# Single-residue edits to a nanobody designed against an AsnC family regulator

The target was an AsnC family transcriptional regulator from Nitrososphaerota, possibly a single domain of the protein.

Target sequence: MPKAYILINTEPDVEEEFIEEVNKLDGIVEVASVYGRYDFVVIVKSDTMEKVKDIITWKIRRIRSVKSTITLIGV

Starting nanobody (VHH) sequence: QVQLQESGGGLVQAGGSLRLSCAASGSDISLGRMTWYRQAPGKQREWVATMNAGGNTQYASSVEGRFTLSRDNAKNTVYLQMNSLKPEDTAVYYCNLRDYLGSYWGQGTQVTVSS

Predicted structure:
């Protein structure tokens, strides 16, 4: 099954808001708070890589609290 | 067909405890995210806690430290242990499963905390 790992930085002090928005999305299988350069790692899975990319582009990046993302395509 | 069944609600005095269960059939809970929401009369549905596919958990600030998620994969069930209950925890509690195919809801279980 196609998957991607999304490294996410959010606006400060909005961890709960970000999680609530992600909870509304299909295809998100993991959300982890991380320490370091990024605030979260999110794992996306779907039946096609096109759907994975659509979730990232049209849903994750549309979350208001998201400042930046880096996408790592799974193999 | 995916079905979710909540149980474990009831009436309890403030300071008491309850354990809610959300049993799933038709989908493996370890492949998606299981989320508890609650809704009190006249209020919007509120996020409570989430169990990620890999077992990582997140909690709303209003319940962190008092509520604990756990999972039994053999029973395909997520549990919400609710300790130090307060009257403001009174609500219908719903579980939701989201996987790559869709979103599924249980019917809810009532929790009433008397002062």
């Amino acid at each position: 099954m196609p998957k991607a790992y999304i490294l996410i930085n959010t606006e400060p002090d909005v961890e709960e808001e970000f999680i609530e928005e992600v909870n509304k999305l299909d295809g998100i299988v993991e959300v982890a708070s991380v320490y370091g350069r990024y605030d979260f790692v999110v794992i996306v899975k779907s039946d096609t890589m096109e759907k994975v990319k659509d979730i990232i582009t049209w849903k994750i990046r549309r979350i208001r609290s998201v400042k930046s993302t880096i996408t790592l395509i799974g193999v | 067909q995916v079905q979710l069944q909540e149980s474990g609600g009831g009436l309890v005095q403030a300071g008491g405890s309850l354990r809610l269960s959300c049993a799933a059939s038709g989908s493996d809970i370890s492949l998606g995210r299981m989320t508890w929401y609650r809704q009190a009369p006249g209020k919007q549905r509120e996020w409570v806690a989430t169990m990620n596919a890999g077992g990582n958990t997140q909690y709303a600030s209003s319940v962190e430290g008092r509520f604990t998620l756990s999972r039994d994969n053999a029973k395909n069930t997520v549990y919400l242990q609710m300790n130090s209950l307060k009257p403001e925890d009174t609500a219908v509690y719903y579980c939701n499963l989201r996987d790559y195919l869709g979103s599924y809801w249980g019917q809810g279980t009532q929790v009433t905390v008397s002062s």

Residues are numbered sequentially along each chain, not by an antibody scheme. The site on the target comprised a helix carrying Glu16 to Lys24, the loop from Leu25 to Ile28 and the strand from Val29 to Ala32, with Met1 and Lys45 to Asp47 alongside. All structures and outcomes were computed, and none was measured in a laboratory. Each round edited the binder in the best design so far, called the parent.

## 1. Gln58→Phe

Gln58, in CDR2, lay against target Ile19 and hydrogen-bonded to the backbone of target Val31. Predicted binding strength for the Phe variant was far lower than for the parent. The variant could not be placed reliably on the target. Phenylalanine offers nonpolar surface but no side-chain hydrogen bond, so losing the link to Val31 was a plausible cause.

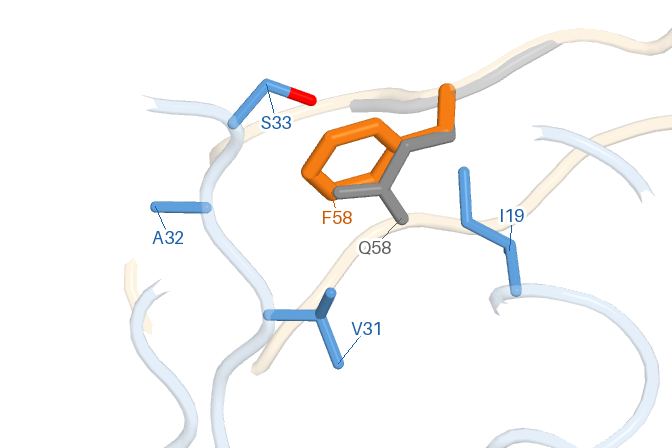
Gln58→Phe laid onto the parent's pose, with the old side chain in gray, the new one in orange, and target Ile19, Val31, Ala32 and Ser33 in blue. Each close-up shows one of several predicted models, with close polar atoms joined by dashes; the text follows the consensus of the predictions, so the two can differ.

## 2. Asn52→Thr

Asn52, also in CDR2, touched target Glu30 and Val31 and hydrogen-bonded to the Val31 backbone. On this prediction, Thr would make binding much weaker. No trustworthy binding arrangement emerged. Threonine branches close to the main chain, and its hydroxyl may not reach the target strand as the asparagine amide did.

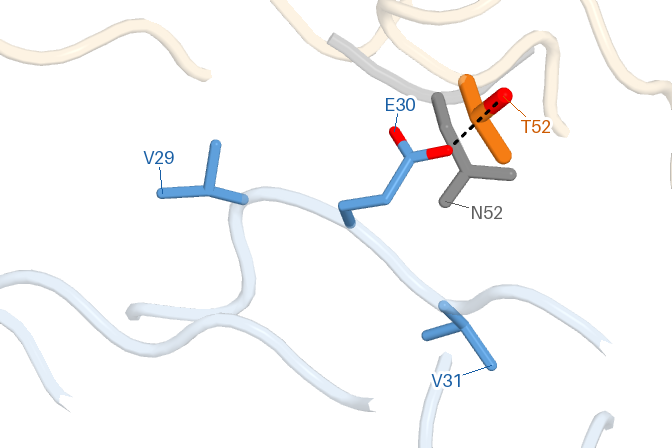
Asn52→Thr with target Val29, Glu30 and Val31.

## 3. Arg33→Ile

Arg33, in CDR1, hydrogen-bonded to target Asn23 and rested against Ile28, Val29 and Val31. For modelled binding, Ile was very harmful. The variant's position on the target was uncertain. Arginine combines a long aliphatic stem with a polar tip, and isoleucine probably could not serve both the nonpolar patch and Asn23.

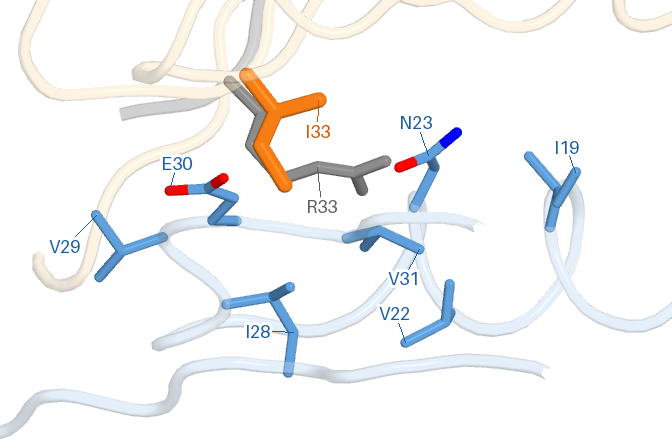
Arg33→Ile with target Ile19, Val22, Asn23 and Ile28 to Val31.

## 4. Thr35→Ile

Thr35, in CDR1, only grazed target Asn23. Introducing Ile was predicted to improve binding, and this variant became the parent. Ile35 sat against Asn23, while binder Arg98 lost its contact with target Leu25. Isoleucine keeps the branched shape of threonine but extends further, so it probably filled spare room beside the helix.

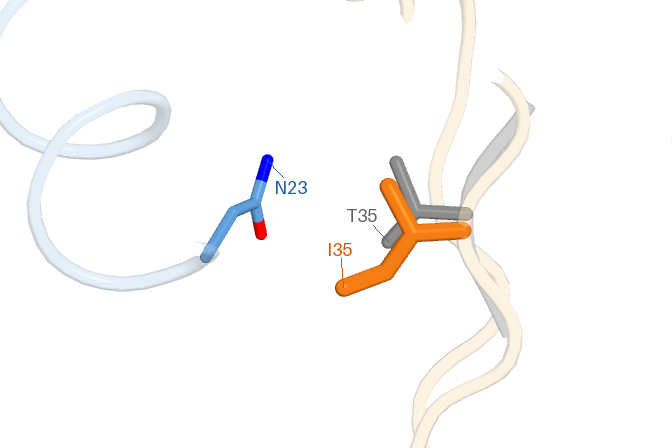
Thr35→Ile with target Asn23.

## 5. Gln58→Val

In the new parent, Gln58 still met target Ile19 and the Val31 backbone. With Val, the binder's computed hold on the target loosened sharply. No dependable complex was obtained. A small nonpolar side chain thus fared poorly, as the large one had, consistent with a need for glutamine's hydrogen bond.

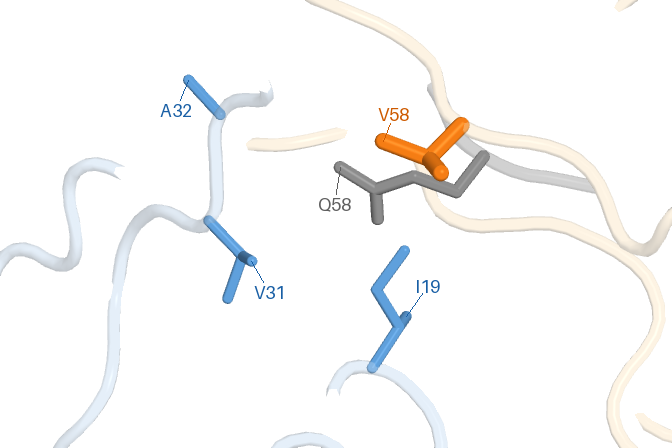
Gln58→Val with target Ile19, Val31 and Ala32.

## 6. Arg98→Glu

Arg98, in CDR3, formed a salt bridge with target Asp26, lay along Lys24 and hydrogen-bonded to the backbone of Asn23 and Lys24. Predicted binding strength for the Glu variant fell far below the parent's. Its placement was too uncertain to assign contacts. Glutamate cannot donate hydrogen bonds to the carbonyls exposed at a helix end, and it would be expected to repel Asp26.

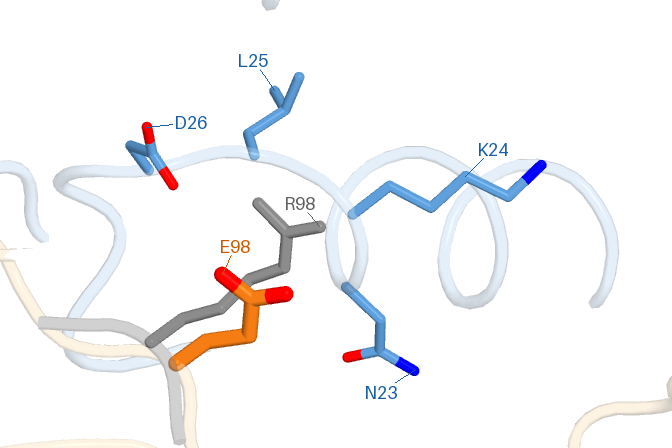
Arg98→Glu with target Asn23 to Asp26.

## 7. Gln58→Phe with Ile35 present

The edit of round 1 was repeated on the Ile35 parent, again replacing the glutamine that met target Ile19 and Val31. On this prediction, Phe would make binding far weaker. This time contacts could be assigned: the ring touched Ile19, Val31 and Ala32, but the hydrogen bond was gone. Binder Arg33 and Ala53 gained hydrogen bonds to the target's Leu25 backbone and Glu30, respectively, and binder Tyr100 reached target Lys45. The added contacts apparently could not compensate for the missing amide.

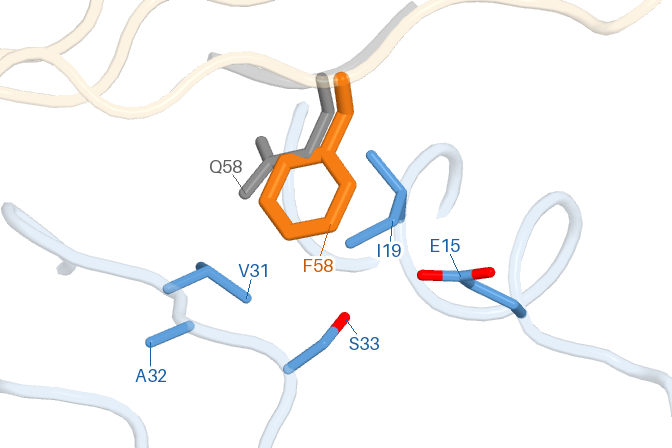
Gln58→Phe with target Glu15, Ile19, Val31, Ala32 and Ser33.

## 8. Asp99→Asn

Asp99, in CDR3, made only marginal contact with target Asp26 and Gly27. For predicted binding, Asn was beneficial, and the edit was carried forward with Ile35. The backbone of Asn99 hydrogen-bonded to that of Gly27. Removing a negative charge near Asp26, with little change in shape, may have let the two loops settle together.

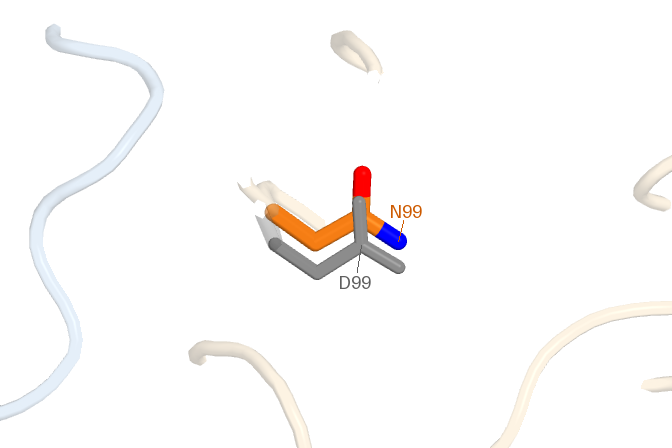
Asp99→Asn, with no target residue close enough to be drawn.

## 9. Gly102→Ala

Gly102, in CDR3, brushed target Asp26. Introducing Ala was predicted to weaken binding, and the parent was kept. Ala102 remained just as peripheral, and binder Asn52 picked up a contact with target Val31. These contacts did not explain the decline, but the loop may need a backbone conformation that glycine adopts most easily.

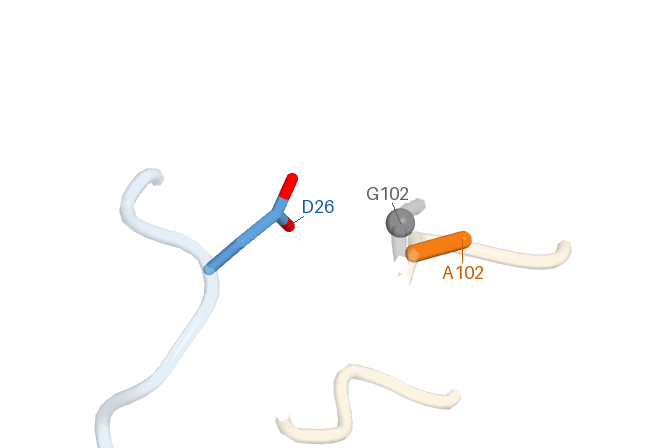
Gly102→Ala with target Asp26.

## 10. Asn52→Asp

In this parent, Asn52 touched target Glu30 and hydrogen-bonded to the Val31 backbone. With Asp, the modelled hold on the target loosened. Both interactions survived, but a negative charge now lay close to Glu30. Binder Gly54 and Asn56 lost their hydrogen bonds to Glu30 and Val31, respectively, while binder Arg33 gained contact with target Val22 and hydrogen bonds to the Leu25 and Ile28 backbones. Repulsion probably unsettled CDR2. Taken with round 2, this suggested that the position needs both asparagine's shape and its neutrality.

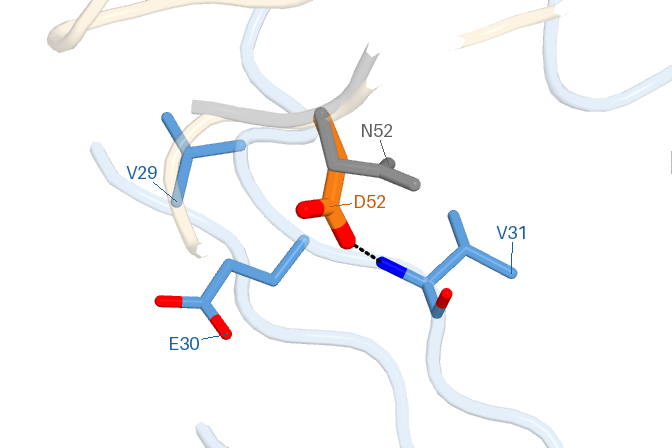
Asn52→Asp with target Val29, Glu30 and Val31.

## 11. Gln58→Glu

This edit exchanged the Gln58 amide, hydrogen-bonded to target Val31, for a carboxylate of similar size. Predicted binding strength for the Glu variant was much lower than for the parent. Glu58 kept the contact with target Ile19 but lost the hydrogen bond. Phe, Val and Glu all lack a side-chain donor, which suggested that Gln58 donates to the Val31 carbonyl.

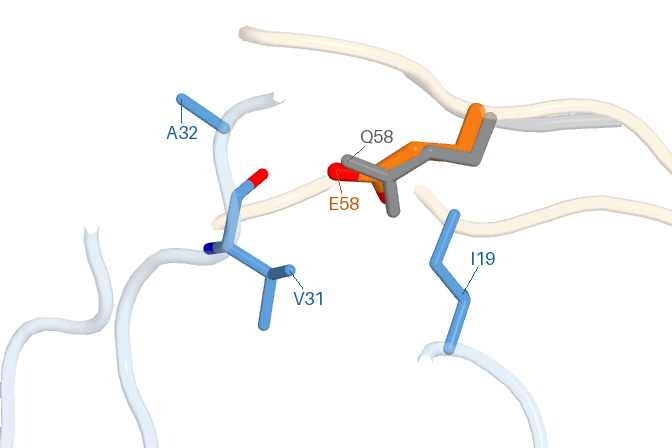
Gln58→Glu with target Ile19, Val31 and Ala32.

## 12. Ala53→Trp

Ala53, in CDR2, touched target Val29 and paired with it through a main-chain hydrogen bond. On this prediction, Trp would make binding far weaker. Trp53 retained both interactions and also reached target Lys45, so no lost contact accounted for the result. The bulky indole may have been hard to accommodate where the two backbones approach closely.

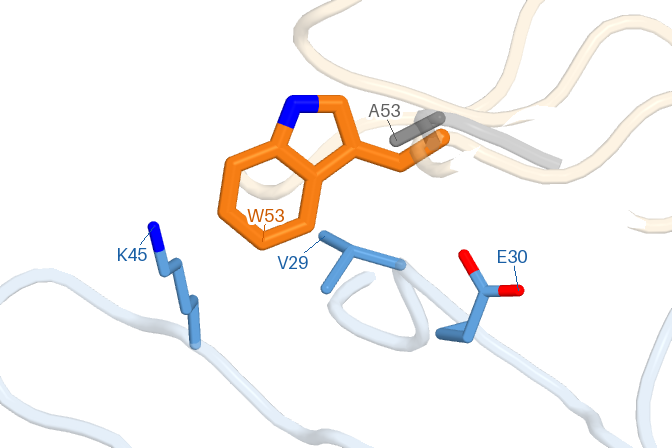
Ala53→Trp with target Val29, Glu30 and Lys45.

## 13. Ser103→Phe

Ser103, in CDR3, lay at the fringe of the interface near target Asp26. For computed binding, Phe was strongly harmful. The ring likewise only skimmed Asp26, leaving the drop unexplained by contacts. A large nonpolar group with no nonpolar partner on the target may have disturbed the CDR3 conformation.

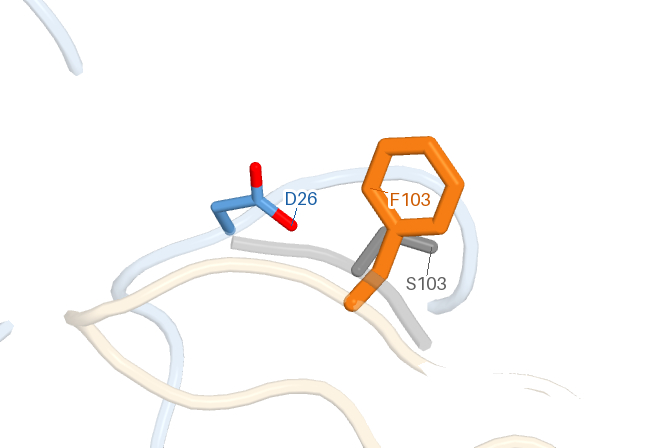
Ser103→Phe with target Asp26.

## 14. Asn99→Lys

Asn99 was joined to target Gly27 by a main-chain hydrogen bond. Introducing Lys was predicted to weaken binding, so Asn99 stayed. The hydrogen bond persisted, and no salt bridge to target Asp26 appeared. The contacts offered no explanation, although the advantage of Asn over both Asp and Lys suggested a preference for a compact, neutral residue.

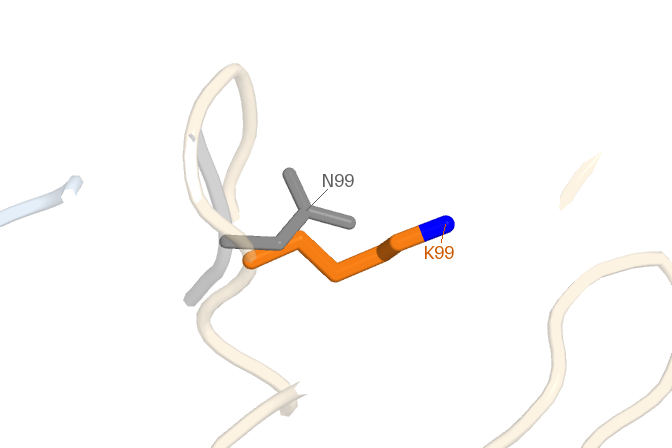
Asn99→Lys, with no target residue close enough to be drawn.

## 15. Gly102→Thr

Gly102, in slight contact with target Asp26, was this time given a polar, branched side chain. With Thr, the predicted hold on the target loosened. Thr102 gained no real purchase on Asp26. As with Ala, the cost more likely lay in the loop's shape than in a direct interaction.

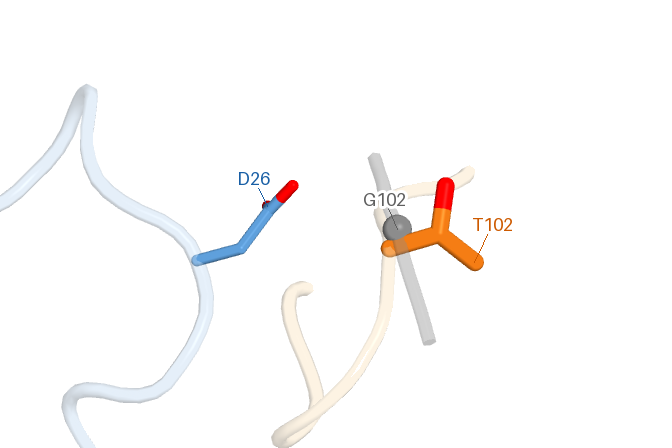
Gly102→Thr with target Asp26.

## 16. Arg98→Gln

Arg98 still engaged target Asn23, Lys24 and Asp26. Predicted binding strength for the Gln variant was far lower than for the parent. Gln98 kept only the hydrogen bond to the Asn23 backbone, losing the salt bridge and the interactions with Lys24, while binder Asn52 gained contact with target Val31. Since neutral Gln and acidic Glu both fared poorly, arginine's positive charge and reach probably mattered in their own right.

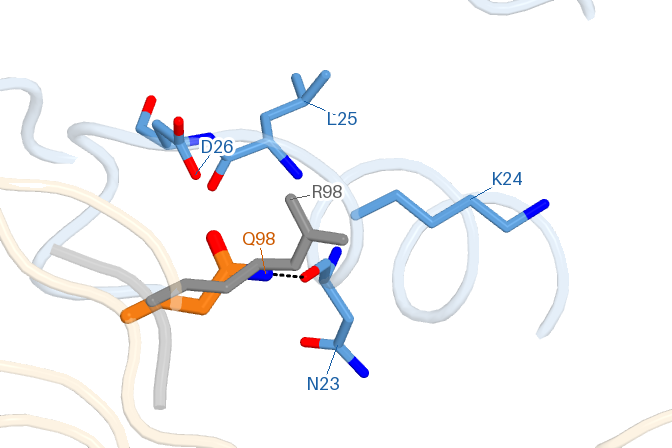
Arg98→Gln with target Asn23 to Asp26.

## 17. Gly54→Asn

Gly54, in CDR2, hydrogen-bonded through its backbone to target Glu30. On this prediction, Asn would make binding weaker, and the edit was not kept. Asn54 touched Glu30 and hydrogen-bonded to it through the side chain, replacing the backbone bond. A bond from a mobile side chain may be worth less than one from the main chain, and glycine may better suit this turn.

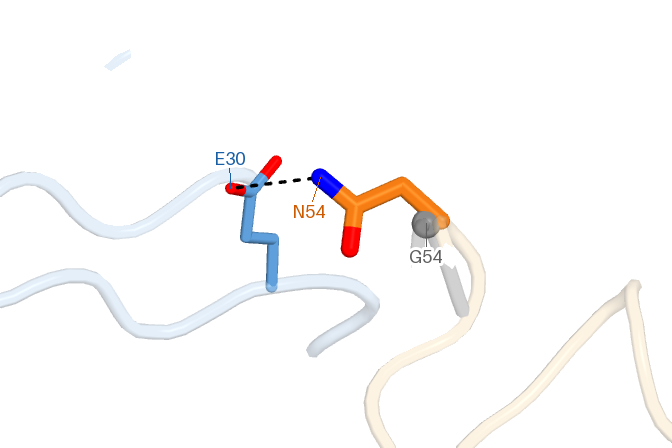
Gly54→Asn with target Glu30.

## The resulting design

The best design overall was that of round 8, carrying Thr35→Ile and Asp99→Asn. It was predicted to bind far better than the starting nanobody, and its interface was modelled with confidence.

Final sequence: QVQLQESGGGLVQAGGSLRLSCAASGSDISLGRMIWYRQAPGKQREWVATMNAGGNTQYASSVEGRFTLSRDNAKNTVYLQMNSLKPEDTAVYYCNLRNYLGSYWGQGTQVTVSS

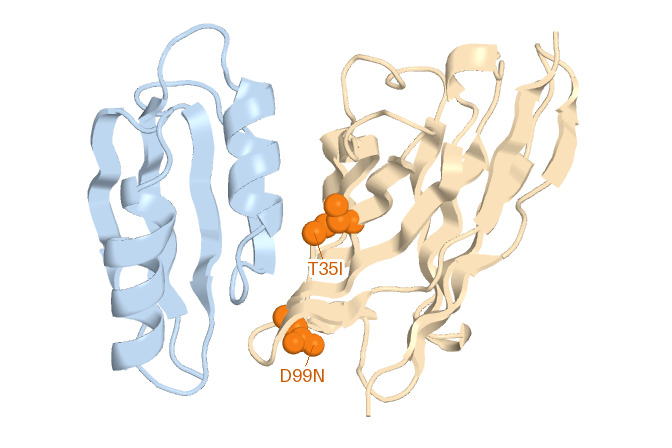
The whole final complex, with the target in pale blue, the binder in pale orange and the side chains that differ from the start as orange spheres.

## What the predictions favor against this target

Along the target's Val29 to Val31 strand, the predictions favored neutral amides at binder positions 52 and 58, able to hydrogen-bond to the backbone, and the small Ala53 and Gly54 between them. Around target Asn23, they favored the long, polar-tipped Arg33 and the branched, nonpolar Ile35. At the helix end and the following loop, they favored Arg98 to reach the backbone and target Asp26, neutral Asn99 beside target Gly27, and Gly102 and Ser103 left small. Binder Trp47, Thr50, Asn56, Ser61 and Tyr100 also contacted the target but were never varied.

The predictions disfavored acidic side chains near target Asp26, Glu30 or the Val31 backbone, nonpolar replacements for hydrogen-bonding residues, and aromatic bulk at binder positions 53 and 103. Both predicted gains came from modest changes to residues that had scarcely engaged the target.